Scientist: The target is a luciferase-like monooxygenase from Actinomycetes: MYSRRHIDLLRVVSADVVVAEDEATARELATGYGLWVRSIRSGEGAIPFPTPDEARAHHWSAADRELVADRTQTQFVGSPAGVADQLEVLRDATGADELLITTITHDHADRVRSYELLAEEWARR

The starting nanobody, numbered sequentially, is: QVQLQESGGGLVQPGGSLRLSCAASGTPISVFSTGWYRQAPGKERELVASINFNGTIDYAESVEGRFTISRDNVKNTLYLQMNSLKPEDTAMYYCRDFILDSWGQGTQVTVSS

Backbone model:
């Protein structure tokens, strides 16, 4: 007979991130995130992650903004140090025991680089 | 967790200005991604302005250039400065914290001649 203290007390919080060498590059890489989330939630099925130009061309209605706000307002985008600082804030504010990190970008190489940069920074802390 | 309380609404003529405040208690507002929503009668709630924890600001197209979101970490307060108000800005205005998914009670803004 197991105590209800076991697995039920583990809090895992998900965080979507985009990390690059500098904040401007990271913001550019992340431009398509809102439109990508919209495609999933609107019932159209997930589109390929947009290029920045495709994302900037999209006209945002109030309804579409609300549809994605919870994700776009909680995405962590920036330099390795900046994002890691924000993730520590998230952990503390939510009481998370673990953070589950996800990343999506247009180019796979940028996705890999984002994980590498974050992992290197996190290891120093 | 966090409690949010709006104030500053009221009746104003078209072209007028109001400054809304959202006082936070519990957790410092500087650690939050926060925003202002509005809801007019019979309409869905819409995001009007947001500021995330790294300071990135976004506005709905309908208010850009007229509204300014800001926060004061010393007073633990989020603000919405509303200028050049129009009748279509009439709504109940709410502040929201996206991280803890907390909402204030709302403050009414009425723009009428």

All structures and binding changes here are computed predictions, not experimental observations.

Is the S33G variant predicted to bind more strongly than the starting sequence?

Colleague: No, weaker. Ser33, in the binder's CDR1, hydrogen-bonds to both the backbone and side chain of target Gln73. Glycine has no hydroxyl to do that, and binder Ser50 loses its bond to Gln73 too. New contacts nearby apparently don't compensate.

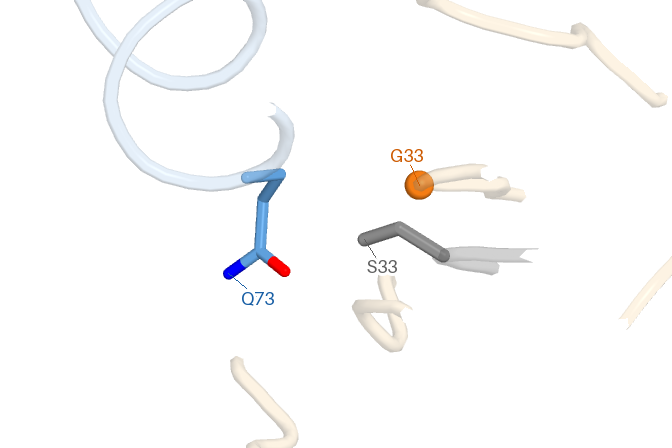
S33G beside target Gln73, with the old side chain gray, the new one orange and target residues blue. In every panel, a dashed line is a polar contact in that particular model; a bond that most other predictions lack is treated as absent in the text.

Scientist: If we swap in S33K and T56M, does the predicted hold on the target change?

Colleague: Yes, it loses hold badly, and no reliable pose emerges. Lysine may be too long for Ser33's place against target Gln73, while CDR2's Thr56 only grazes target Arg27. With both changed, neither can be blamed alone.

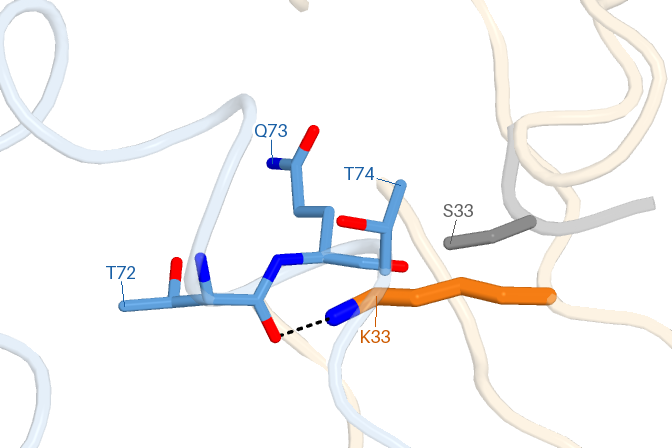
S33K with target Thr72, Gln73 and Thr74.

Scientist: True or false: N54D would outperform the parent sequence in predicted binding.

Colleague: False, it would underperform. Asn54 in CDR2 lightly touches target Glu23, Arg27, Val77 and Gln86. Aspartate gains a salt bridge to Arg27, but placing a charge near Glu23 and losing the amide's hydrogen-bond donor may cost more.

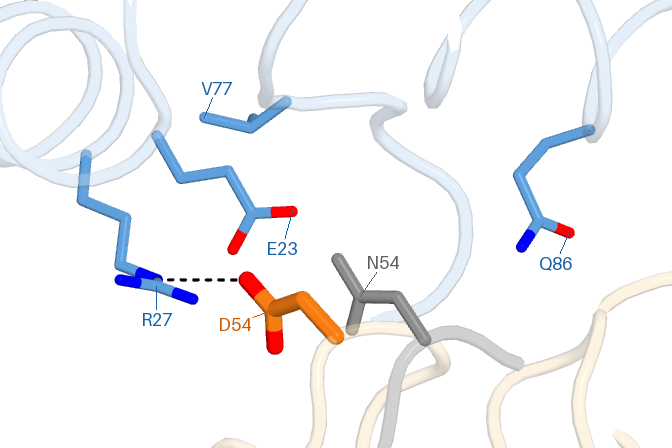
N54D among target Glu23, Arg27, Val77 and Gln86.

Scientist: Is Y59G expected to be a stronger binder?

Colleague: No, equivalent. Neither tyrosine nor glycine at this CDR2 position keeps a steady contact with the target. The starting sequence remains the parent.

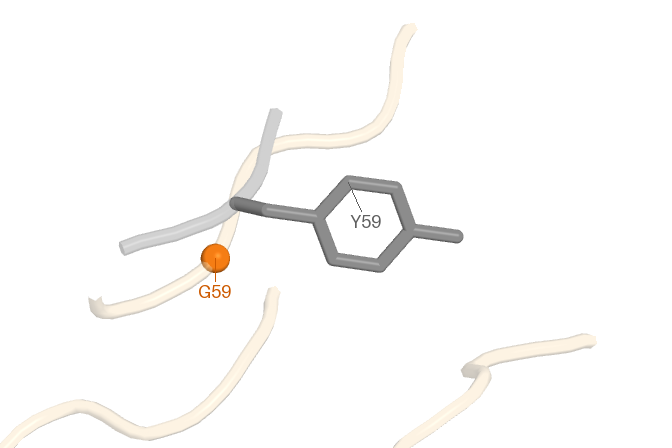
Y59G, with no target residue close enough to draw.

Scientist: With F32L and L100F swapped in, does the modelled grip differ?

Colleague: Yes, it holds on better, and this becomes the parent sequence. In CDR3, Leu100 only brushes target Ala93, whereas the broader phenylalanine rests against Ala93 and Thr94 on a helix. Position 32 in CDR1 has no steady contact either way. The ring is a plausible cause, but the substitutions aren't tested separately.

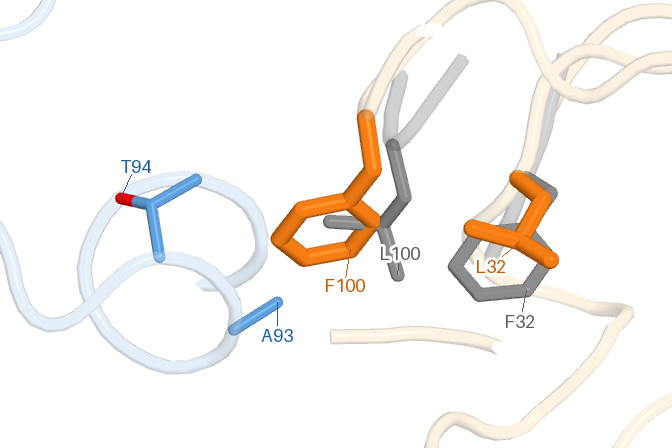
L100F and F32L, with target Ala93 and Thr94.

Scientist: True or false: N54D with R96T would beat this parent in predicted binding.

Colleague: False, it would fall far behind, with no dependable pose. Binder Asn54 lies near target Gln86, and CDR3's Arg96 near target Glu66 and Asp70. Removing a positive charge beside those acids could hurt, but N54D was already unfavorable alone, so the shares are unclear.

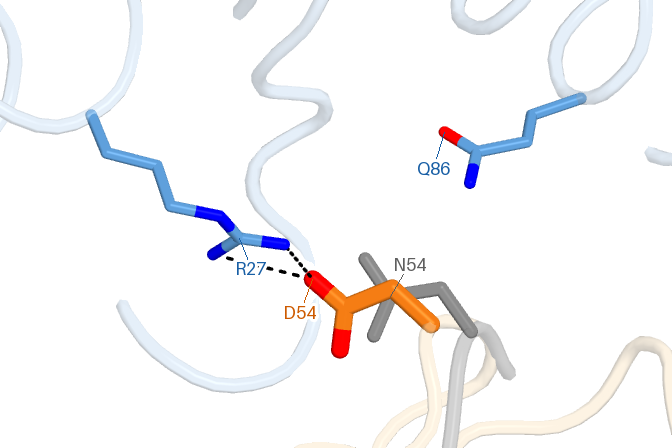
N54D with target Arg27 and Gln86.

Scientist: Is F53I predicted to bind more strongly?

Colleague: No, about equally, so the parent stays. Phe53 in CDR2 lies against target Thr74, Phe76 and Gln86. Isoleucine keeps the first two contacts and adds backbone hydrogen bonds with Gln73 and Gln86, perhaps just offsetting the lost ring.

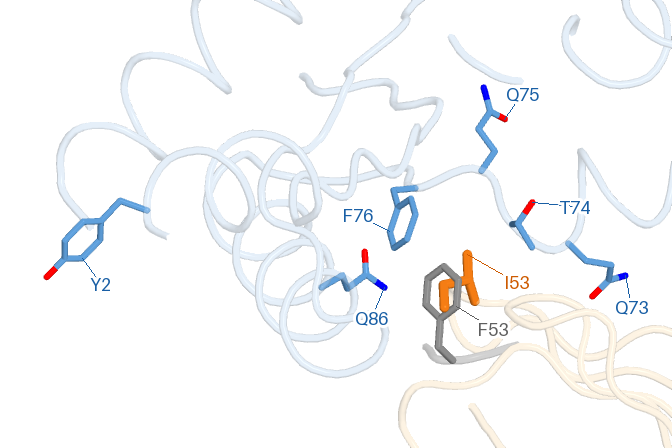
F53I among target Tyr2, Gln73 to Phe76, and Gln86.

Scientist: If we swap in I99R, does the computed hold change?

Colleague: Not really; same as before, and it isn't kept. CDR3's Ile99 touches target Tyr2, while arginine lies along Thr74, Phe76 and Leu90 in a shifted pose. Binder Arg96 gains a salt bridge to target Glu66 as binder Asp58 loses one to target Arg65, so the changes seem to cancel.

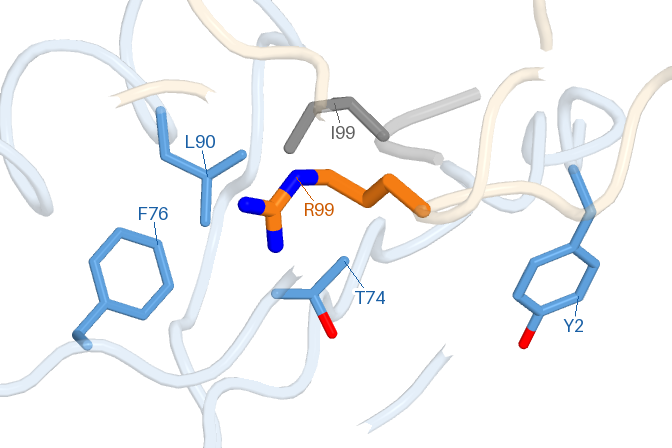
I99R with target Tyr2, Thr74, Phe76 and Leu90.

Scientist: True or false: S33L with F98L would improve predicted binding.

Colleague: False, it would be far weaker, and the model finds no convincing placement. Leucine can't make Ser33's hydrogen bonds to target Gln73, and it offers less surface than CDR3's Phe98, which covers target Ala69, Asp70 and Gln73. Either loss could matter.

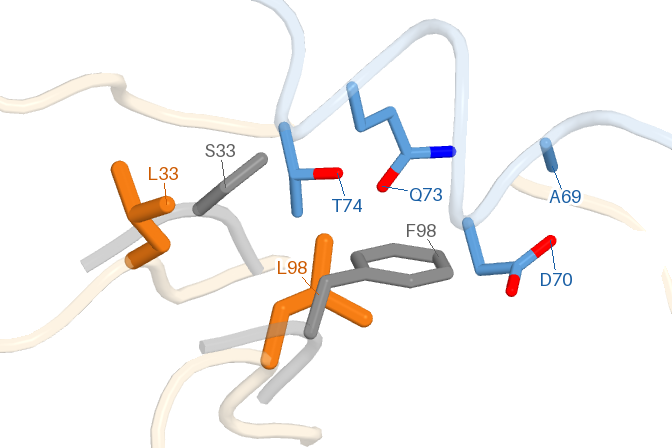
F98L and S33L beside target Ala69, Asp70, Gln73 and Thr74.

Scientist: Is F53V a stronger binder in the prediction?

Colleague: Yes, stronger, and it becomes the parent sequence. Valine keeps the ring's contacts with target Thr74 and Phe76, nestles against Gln73, and uses its backbone to hydrogen-bond to Gln86 and the Gln73 backbone. Binder Asn54 now bonds to the target's Gln75 backbone and touches Val77. Isoleucine makes similar bonds without a gain, so valine's smaller size probably lets the loop sit more snugly.

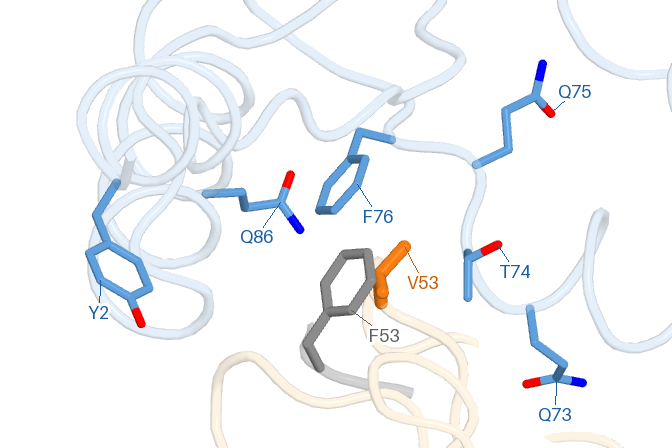
F53V among target Tyr2, Gln73 to Phe76, and Gln86.

Scientist: Does swapping in I99V alter the expected hold?

Colleague: Yes, it loses hold. In this parent, binder Ile99 presses against target Thr74 and Leu90. Valine, one carbon smaller, scarcely reaches them, suggesting this spot needs the extra length.

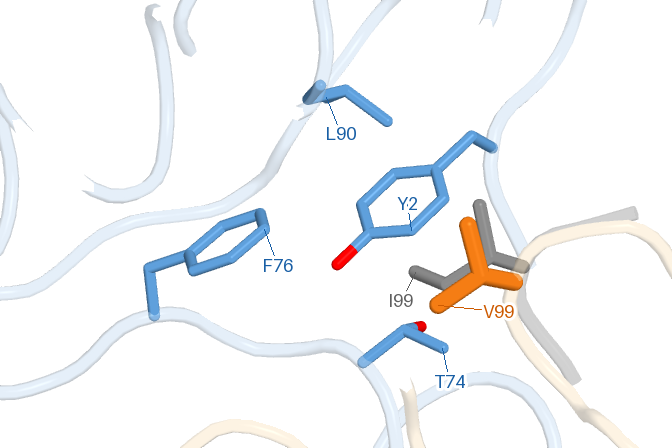
I99V with target Tyr2, Thr74, Phe76 and Leu90.

Scientist: True or false: P28G would outperform the parent in modelled binding.

Colleague: True, it would, and it is carried forward. Pro28 in CDR1 has no steady contact, and glycine only skims target Asp92, Ala93 and Thr94. But binder Leu32 now settles against target Val89 and Leu90, while binder Val31 leaves Val89 and Ser33 keeps only its bond to the target's Gln73 backbone. Glycine's flexibility may let the loop bring Leu32 onto that hydrophobic patch.

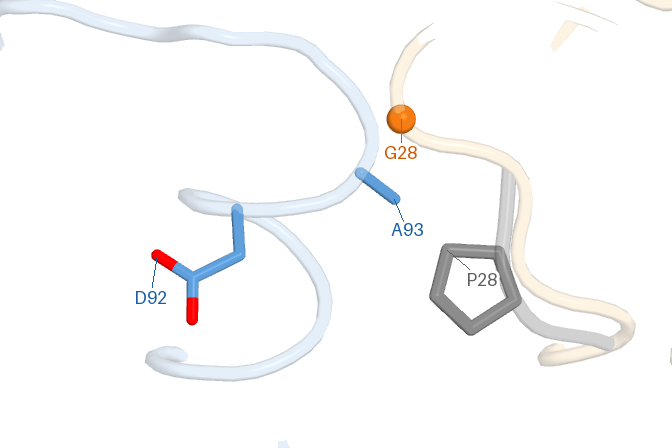
P28G near target Asp92 and Ala93, with the old binder laid onto the new pose.

Scientist: Is S33Y predicted to be stronger than the new parent?

Colleague: No, much weaker. Tyrosine reaches target Phe76 but gives up serine's bond to the Gln73 backbone. Binder Val53 loses its backbone bond there too, and Leu32 loses target Leu90. The bulky ring seems to push its neighbors out of place.

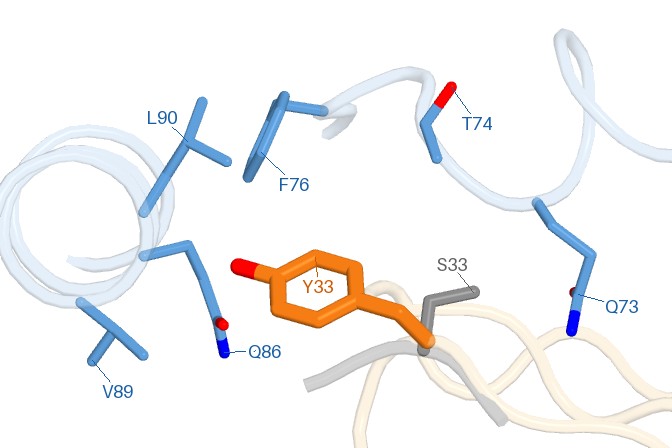
S33Y among target Gln73, Thr74, Phe76, Gln86, Val89 and Leu90.

Scientist: If we swap in S50N, is the predicted grip any different?

Colleague: Yes, it loosens. Ser50 in CDR2 hydrogen-bonds to target Gln73. Asparagine keeps a bond and adds packing there, so the contacts don't explain the drop.

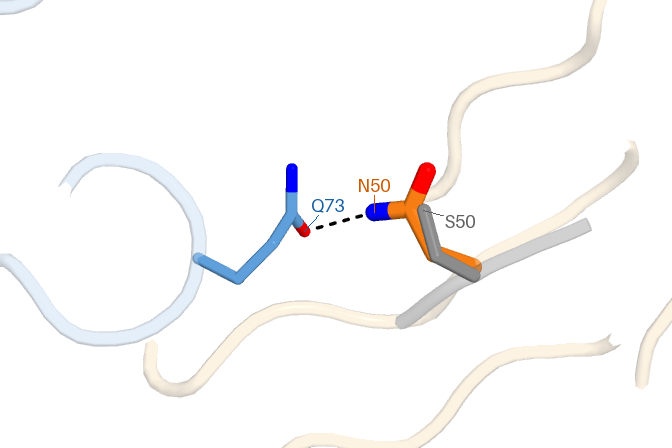
S50N beside target Gln73.

Scientist: True or false: V53L would surpass the parent in computed binding.

Colleague: False, it would do far worse. Leucine still touches target Thr74 and Phe76, but the pose shifts and the backbone bond with Gln73 disappears. Binder Asn54 loses its bond to target Gln75, and Leu32 leaves target Val89 and Leu90. Leucine branches farther from the backbone than valine, a shape that may fit poorly here.

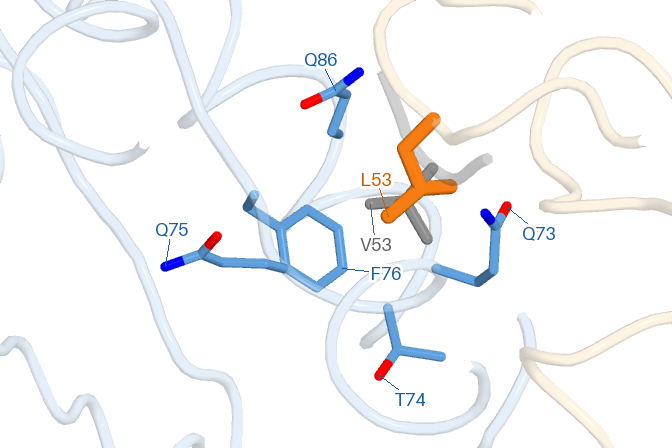
V53L among target Gln73 to Phe76, and Gln86.

Scientist: Is S30R expected to bind more strongly?

Colleague: No, about the same, so the parent stands. Ser30 in CDR1 grazes target Val89 and Ala93. Arginine makes fuller contact, but these nonpolar residues offer its charge no partner, which may limit the benefit.

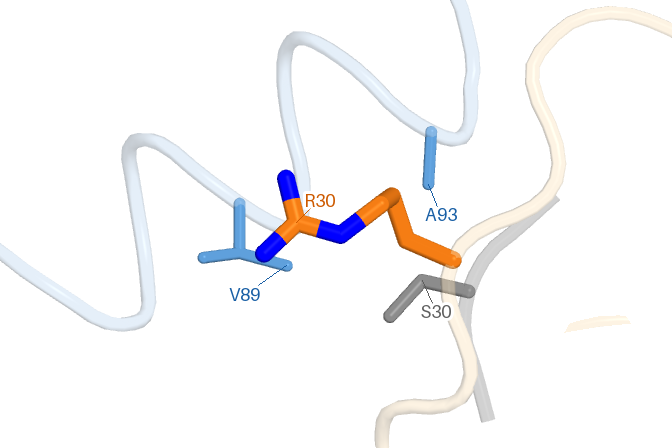
S30R with target Val89 and Ala93.

Scientist: With V53Y swapped in, does the modelled hold change?

Colleague: Yes, it weakens greatly. Tyrosine hydrogen-bonds to the backbone of target Gln75 and Val77, but loses valine's backbone bonds with Gln73 and Gln86. As with leucine, binder Asn54 loses its Gln75 bond and Leu32 comes off the target's hydrophobic patch. The new bonds apparently can't repay that disruption.

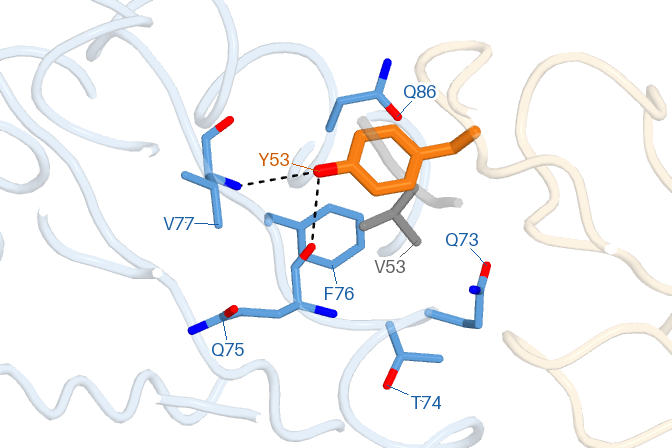
V53Y among target Gln73 to Val77, and Gln86.

Scientist: True or false: T27V would outperform the parent in predicted binding.

Colleague: False, it would underperform. Either residue at this CDR1 position just brushes target Ala93. Yet binder Leu32 loses target Val89 and Leu90, and binder Val31 returns to Val89. Threonine's hydroxyl may help shape the loop.

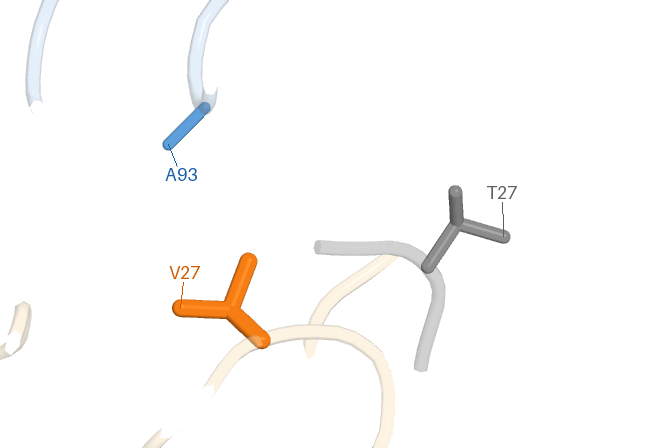
T27V near target Ala93, with the old binder laid onto the new pose.

Scientist: Which design comes out best overall?

Colleague: The one carrying P28G, F32L, F53V and L100F, predicted to bind far better than the start, with a confidently modelled interface: QVQLQESGGGLVQPGGSLRLSCAASGTGISVLSTGWYRQAPGKERELVASINVNGTIDYAESVEGRFTISRDNVKNTLYLQMNSLKPEDTAMYYCRDFIFDSWGQGTQVTVSS

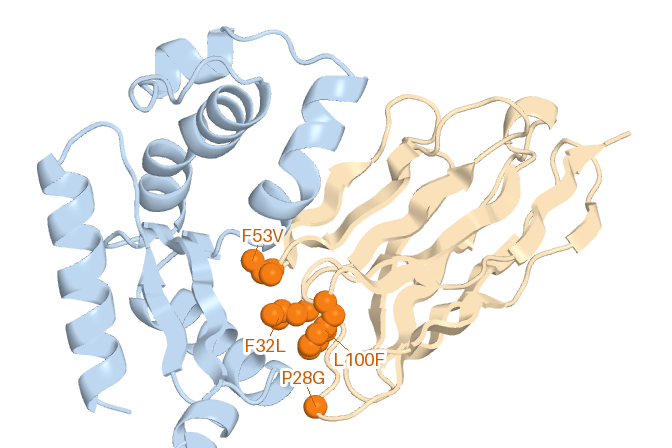
The final complex, with the target pale blue, the binder pale orange and side chains that differ from the start as orange spheres.

Scientist: What does this target want from a binder?

Colleague: The predictions favor small polar residues around target Gln73, namely the binder's Ser33 and Ser50. They favor compact Val53, whose backbone bonds to target Gln73 and Gln86, and neutral Asn54, which bonds to the target backbone at Gln75 and Val77.

Hydrophobic side chains cover the neighboring surface: Leu32 on target Phe76, Val89 and Leu90, Ile99 on Thr74 and Leu90, and Phe100 on Thr94. Gly28 and Thr27 appear to help position Leu32. On the other helix, binder Phe98 covers target Ala69, Asp70 and Gln73, while binder Tyr37 hydrogen-bonds to target Glu66 and Arg96 forms a salt bridge with it.

The predictions argue against bulk or glycine at binder position 33, asparagine at 50, leucine or tyrosine at 53, aspartate at 54, and shortening Ile99. An added contact tends not to help when it displaces those around it.